Researcher: The target is a TfoX N-terminal domain-containing protein from unclassified Rhodospirillales.

Target sequence: MVSIFGTKDKKPPPSAPVPLNWARNKNGKFNKFVTLDVARAGIAGGGIFVLWHSGAKPRWVMVGASADLAKDIRKLLDDEELLEYNVHGGLFVSWAPVRPEYHAGVIKYLRESMKPLIDRGPPSPEDVDPIPVTAPGGAGRPNE

Starting minibinder: SEQLERDIQEAKDLIDMIEQAEVLMRMMEDAGETESPDYLALKAEKAQLEARLAEVLARIAAQ

Predicted complex (target, then binder):
């Protein structure tokens, strides 16, 4: 696969998922959402964020695209509907850098594949092609 | 000793990482996605973490 969303003048490869670099802390663990120190977590730029809970039947809770991940994740720490899911064994969060031109395609794919419990905003446009990407826990390499 | 304390902390971190992988795998199992590339990658990651944990536990036991 060419570099992440590289040259547009080549035909795309078969529908293998594009690996995303889902954030972990320096110990290789995903961040607990309610104790996340946004200022120290190394969050920069735009991309995709996901949240899930770790209860007895764990579920994806929210997925979103953001032009400013740190700003949007900080706002989510005050989101009462989201925070109610922390009672189910805890909320976890990750994010991945994605260039803005791919946000709509990636989020279209992830909303359909993850079926998050909180699904906000209008449906993805039908004329946007979904871009298959990996979910958190793929190759497992620490971000940095 | 300082080395023993580091090994105990590494084991705790590895246990936590294995549990996180298990949660994500359980999500995919409940959704019927056990043949997906994501699930297979999680399974491989968990196996690597388990192998590393066994190494660390062996060092602790050799104290």
């Amino acid at each position: 696969m060419v570099s992440i969303f590289g040259t547009k003048d080549k035909k795309p490869p078969p529908s293998a998922p594009v690996p995303l670099n889902w954030a972990r802390n320096k110990n290789g663990k995903f961040n607990k959402f309610v104790t996340l120190d946004v200022a120290r977590a190394g969050i920069a730029g735009g991309g995709i964020f996901v949240l899930w809970h770790s209860g007895a039947k764990p579920r994806w809770v929210m997925v979103g695209a953001s032009a400013d991940l740190a700003k949007d994740i900080r706002k989510l720490l005050d989101d009462e509907e989201l925070l109610e899911y922390n009672v189910h064994g805890g909320l976890f969060v990750s994010w991945a850098p994605v260039r803005p031109e791919y946000h709509a395609g990636v989020i279209k794919y992830l909303r359909e594949s993850m079926k998050p419990l909180i699904d906000r905003g209008p449906p993805s446009p039908e004329d946007v092609d979904p871009i298959p990407v990996t979910a958190p826990g793929g190759a497992g390499r620490p971000n940095e | 000793s300082e080395q023993l304390e580091r090994d105990i902390q590494e084991a705790k971190d590895l246990i936590d990482m294995i549990e996180q992988a298990e949660v994500l795998m359980r999500m995919m199992e409940d959704a019927g996605e056990t043949e997906s590339p994501d699930y297979l990658a999680l399974k491989a990651e968990k196996a690597q973490l388990e192998a590393r944990l066994a190494e660390v536990l062996a060092r602790i036991a050799a104290q």

Modeller: All structures and binding effects here are computed, reflecting how a structure prediction model judges the interface, and none is measured.

Researcher: What does L24A do in the first round?

Modeller: It is predicted to diminish binding sharply. Binder L24, in helix 1, rests against the target's F30, W52 and W60, and with alanine the complex cannot be placed reliably. A methyl group is probably too small to cover those aromatic rings.

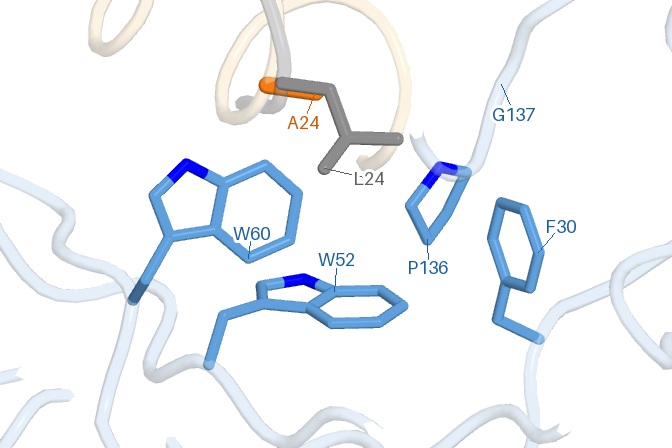
Binder L24A, overlaid on the parent's pose near target F30, W52 and W60, with the old side chain gray, the new one orange and target residues blue. Here and below, any dashes link polar atoms that lie close in one sampled model; only those that persist from model to model count as bonds in the text.

Researcher: And M27Y/E45A?

Modeller: The predicted effect is strongly negative, with no dependable pose. Binder M27 lies against target W52, P58, R59 and W60, while E45, in helix 2, forms a salt bridge with target R24. A rigid ring may not fit where flexible methionine does, and alanine cannot pair with arginine, but either substitution could be responsible.

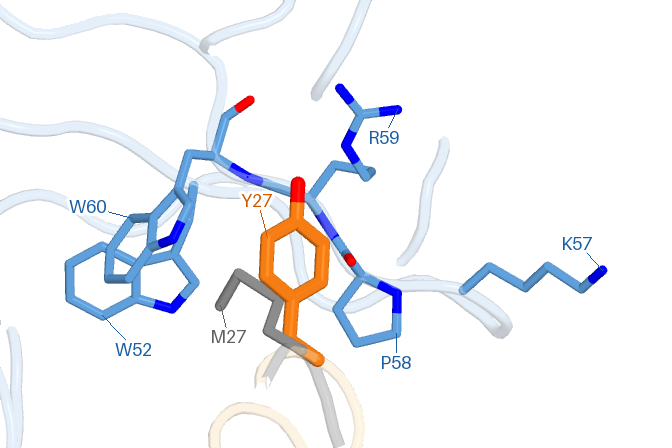
Binder M27Y, overlaid on the parent's pose near target W52, P58, R59 and W60.

Researcher: What about L42G in helix 2?

Modeller: The modelled interface deteriorates. Leucine packs against target G137, whereas glycine only grazes G137 and G138. Binder D38 also loses its packing on target A135, though binder L24 picks up target P136. Glycine likely leaves this loop poorly covered and may loosen the helix.

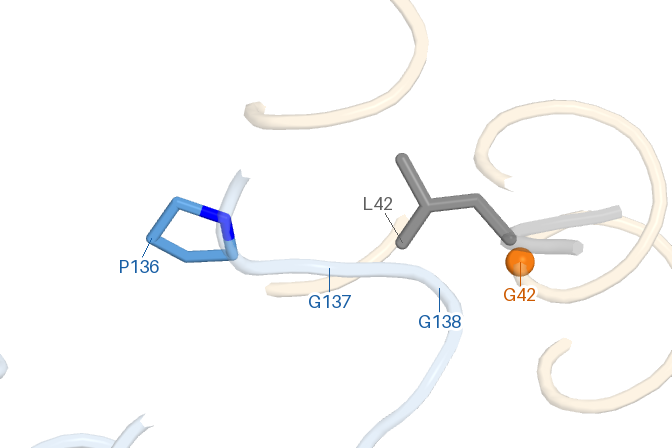
Binder L42G beside target P136, G137 and G138.

Researcher: How does D13N fare?

Modeller: It brings a large predicted gain and becomes the parent sequence. In helix 1, aspartate forms a salt bridge with target K29. Asparagine instead hydrogen-bonds to K29, packs against it and adds a hydrogen bond to the backbone of target N27. The amide can donate as well as accept hydrogen bonds, which may suit this loop better than another negative charge.

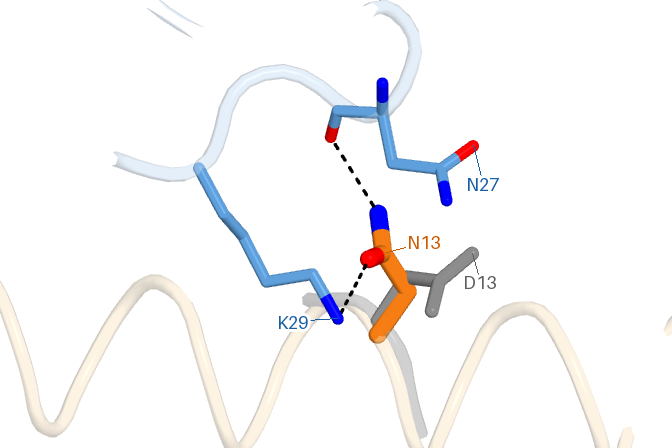
Binder D13N with target N27 and K29.

Researcher: What happens with V23P/L24I on that background?

Modeller: This is expected to be a much weaker binder. Proline keeps valine's contacts with target S54 and P58, and isoleucine keeps leucine's aromatic partners while adding target P136. Binder A41 loses target G138, but the contacts hardly explain so large a drop. Proline may distort helix 1, or the branched isoleucine may fit less well.

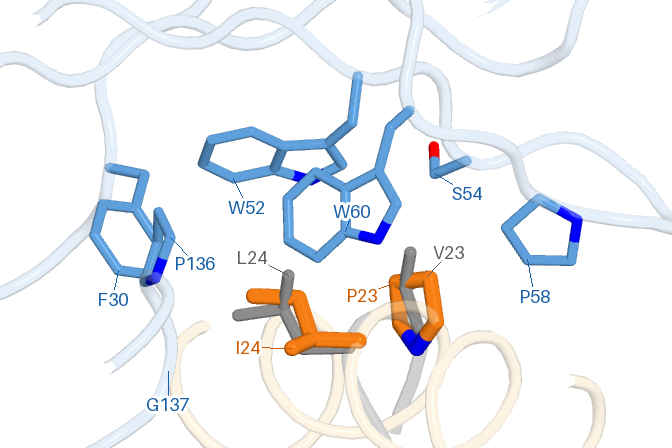
Binder V23P/L24I with target F30, W52, S54, P58 and W60.

Researcher: And D16N/P37S?

Modeller: A large loss is predicted, and the binder's placement becomes uncertain. Binder D16 packs against target K29 and forms a salt bridge with it, while P37 only brushes target P17. Losing the charge pair is a plausible cause, though the serine's effect cannot be separated from it.

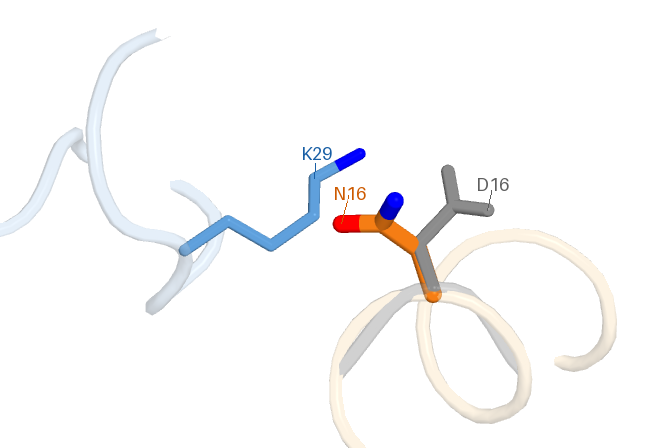
Binder D16N, overlaid on the parent's pose beside target K29.

Researcher: What does M17Q do?

Modeller: The modelled interface deteriorates markedly. Glutamine lies against target G28 and K29 just as methionine does, and the only contact lost is between binder A41 and target G138. That explains little, but a polar amide may be costly where methionine offers a nonpolar surface.

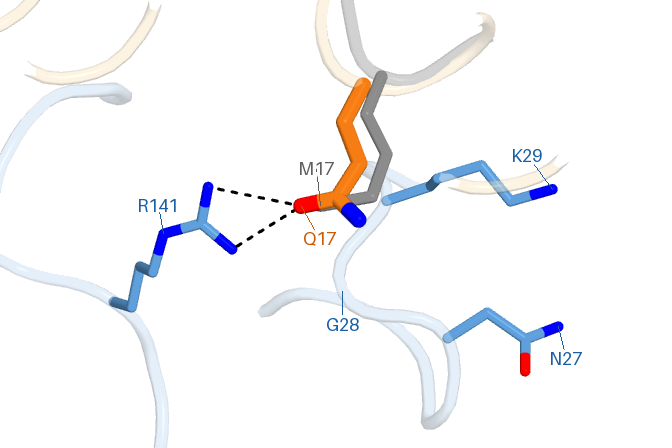
Binder M17Q near target G28 and K29.

Researcher: And M17H at the same position?

Modeller: It is predicted to diminish binding greatly. Histidine keeps the packing and adds hydrogen bonds to target R24 and the G28 backbone, but binder N13 loses its hydrogen bond to target K29. With both polar replacements faring badly, methionine's flexible, nonpolar chain seems to matter more than extra hydrogen bonds.

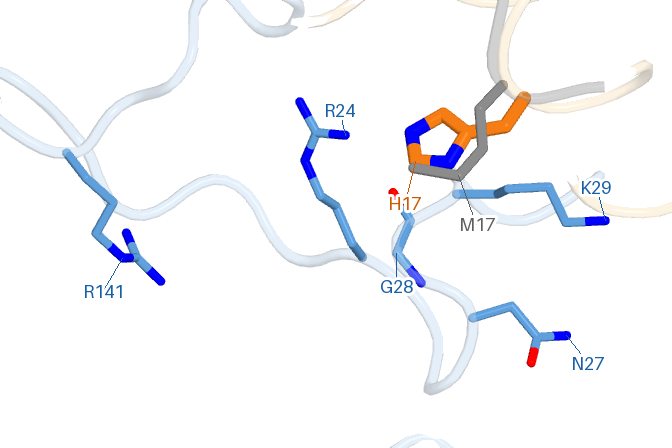
Binder M17H with target R24, G28 and K29.

Researcher: How about V23L?

Modeller: The predicted effect is negative. Leucine retains valine's contacts with target S54 and P58 and also reaches target W52 and F92, so no missing contact accounts for it. The longer side chain may crowd the site, and touching more residues need not mean fitting better.

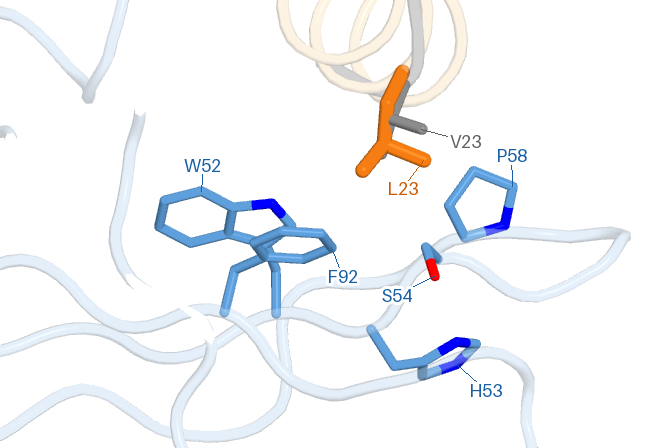
Binder V23L among target W52, S54, P58 and F92.

Researcher: What comes of L24A/A41I?

Modeller: A much weaker binder is expected, without a trustworthy pose. Binder L24 again gives up the side chain that meets target F30, W52 and W60, while A41, which touches target G138, grows bulkier. L24A alone was already damaging, so this shows only that isoleucine does not rescue it.

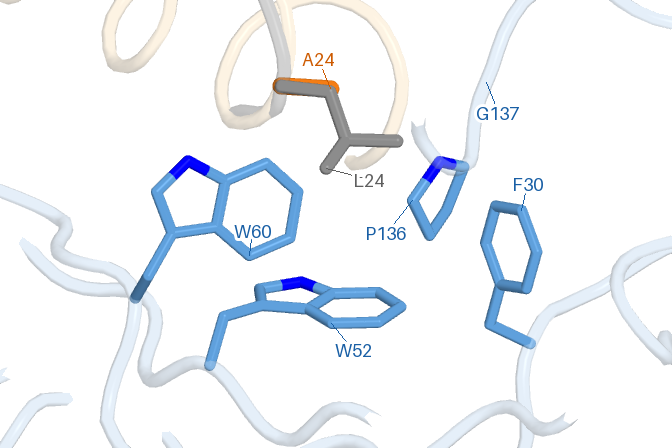
Binder L24A, overlaid on the parent's pose near target F30, W52 and W60.

Researcher: And Q20W?

Modeller: That gives a large predicted loss, with no convincing arrangement of the complex. Binder Q20, in helix 1, packs against target K29 and F30 and hydrogen-bonds to the F30 backbone. Tryptophan is much bulkier and probably cannot reproduce that bond.

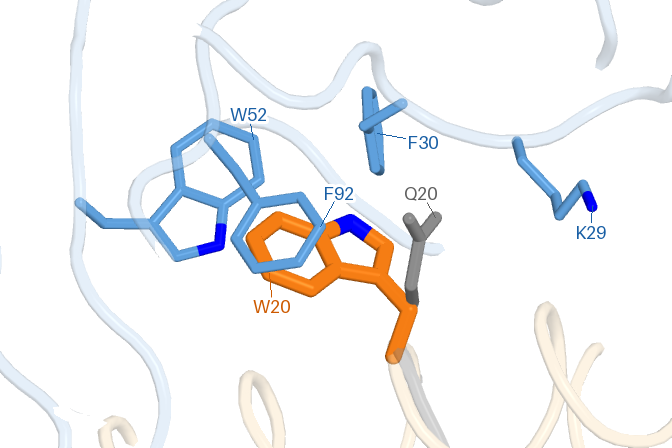
Binder Q20W, overlaid on the parent's pose near target K29 and F30.

Researcher: What about Q20I?

Modeller: The predicted effect is again strongly negative, and the pose is unresolved. Isoleucine is far smaller than tryptophan, so bulk alone is an unlikely explanation. Its side chain has no way to hydrogen-bond to the backbone of target F30.

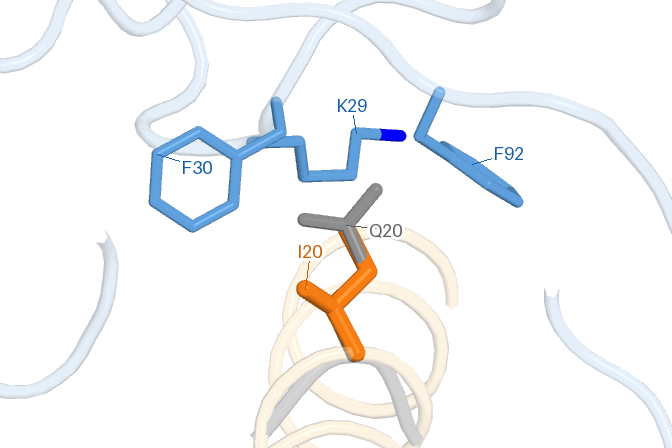
Binder Q20I, overlaid on the parent's pose near target K29 and F30.

Researcher: How does the N13Y/L24M round go?

Modeller: The modelled interface deteriorates badly, leaving no reliable pose. Tyrosine replaces the small amide that bonds to target N27 and K29, and methionine replaces the leucine seated on target F30, W52 and W60. Either change of shape could disrupt the fit.

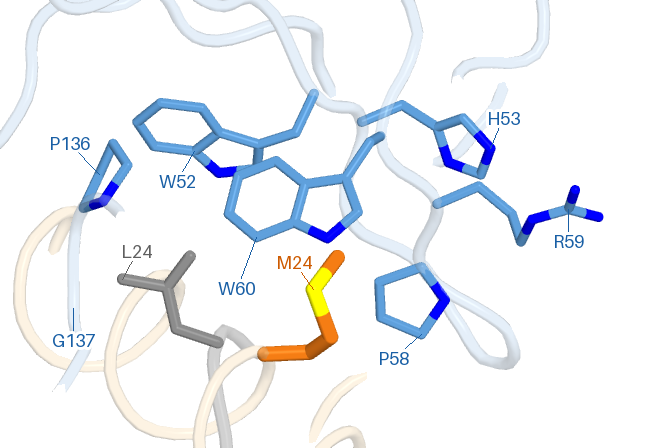
Binder L24M near target W52, W60 and P136.

Researcher: And N13D/V23I?

Modeller: The pair is predicted to diminish binding steeply, and the placement is doubtful. N13D undoes the earlier gain, removing the amide that bonds to the target's N27 backbone. However, the starting design has a defined pose with D13, so the larger isoleucine beside target S54 and P58 may also contribute.

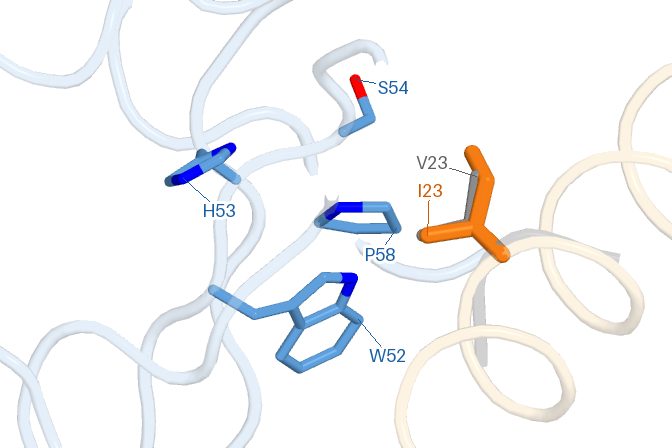
Binder V23I near target W52, S54 and P58.

Researcher: What does P37Y do?

Modeller: It is predicted to boost binding and joins N13 in the parent sequence. Proline in helix 2 scarcely reaches target P17, whereas tyrosine packs against target A16, P17 and T134. Aromatic rings stack well on proline, which probably outweighs the lost contact between binder A41 and target G138.

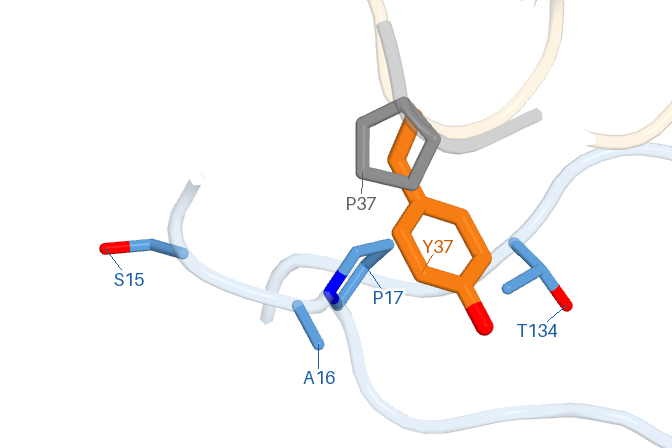
Binder P37Y with target A16, P17 and T134.

Researcher: And Q20M?

Modeller: It is expected to bind far more weakly, with no settled pose. Methionine resembles glutamine in length and flexibility but lacks the amide. Taken with tryptophan and isoleucine, this suggests that the hydrogen bond to the target's F30 backbone is what the position needs.

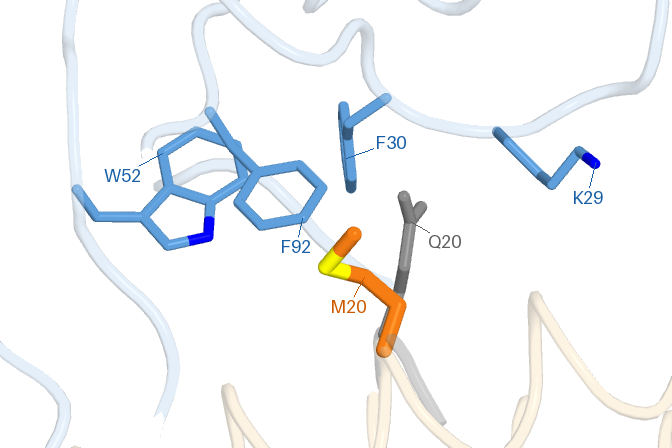
Binder Q20M, overlaid on the parent's pose near target K29 and F30.

Researcher: What about D30E?

Modeller: Predicted binding is essentially unchanged, so the parent sequence keeps D30. Neither acid makes a lasting target contact from this spot in helix 1. Binder E45 loses its packing and backbone hydrogen bond with target G138, apparently at little cost.

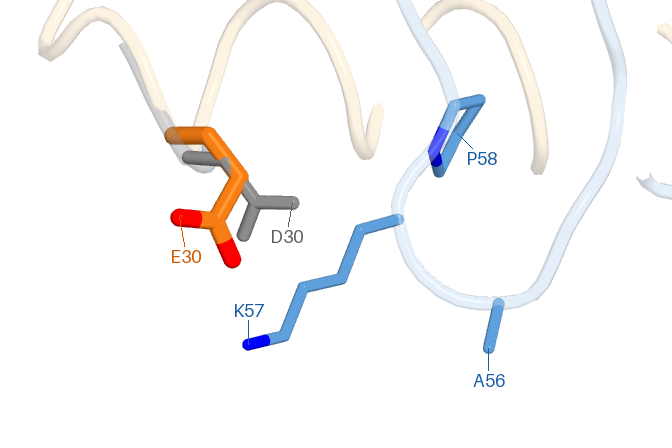
Binder D30E near target A56, K57 and P58.

Researcher: And M28Y/D38H?

Modeller: The modelled interface improves, and both substitutions are kept. Binder M28 barely reaches target A135, while tyrosine packs against target W60. Histidine retains D38's packing on target T134 and A135, adds target P17, and trades a hydrogen bond to the A135 backbone for one to target Y109. Binder N13 stops packing on target K29, and Y37 on target T134. Both new rings plausibly add useful surface, but neither can be credited alone.

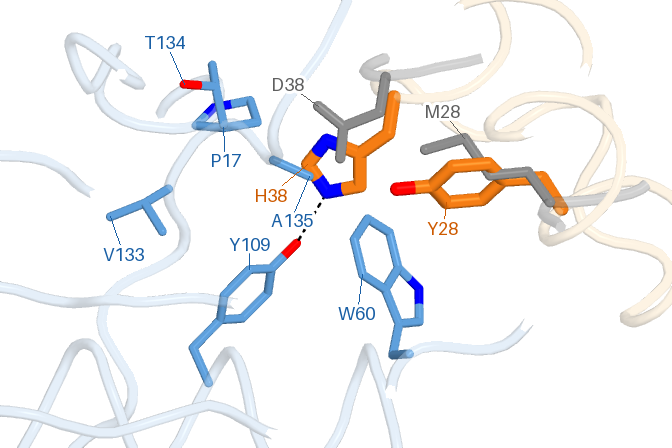
Binder M28Y/D38H with target P17, W60, Y109, T134 and A135.

Researcher: Which design is best overall?

Modeller: The one carrying D13N/M28Y/P37Y/D38H. It has a confidently modelled interface and is expected to be a much stronger binder than the starting design.

Final sequence: SEQLERDIQEAKNLIDMIEQAEVLMRMYEDAGETESYHYLALKAEKAQLEARLAEVLARIAAQ

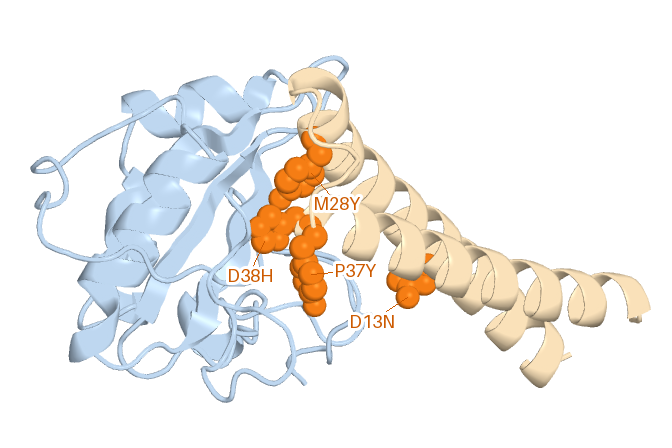
The whole final complex, with the target pale blue, the binder pale orange and side chains that differ from the start as orange spheres.

Researcher: What does this target want from a binder?

Modeller: The predictions favor a helix 1 that meets the target's N27 to F30 loop with precise polar contacts: amides at binder positions 13 and 20, with nonpolar methionine at 17. Further along, they favor leucine at 24 against target F30, W52 and W60, and compact valine at 23. Binder D16, M27 and E45 look worth keeping for their salt bridges or packing, though each was changed only alongside another residue.

On helix 2, they favor tyrosine at 37 against target P17 and leucine at 42 against target G137. Tyrosine at 28 and histidine at 38 are supported as a pair. The predictions argue against shrinking L24 or L42 to alanine or glycine respectively, enlarging V23, putting polar residues at 17 or replacing Q20 with a hydrophobic side chain. Added contacts are no guarantee of a predicted gain, especially where the existing side chain already fits.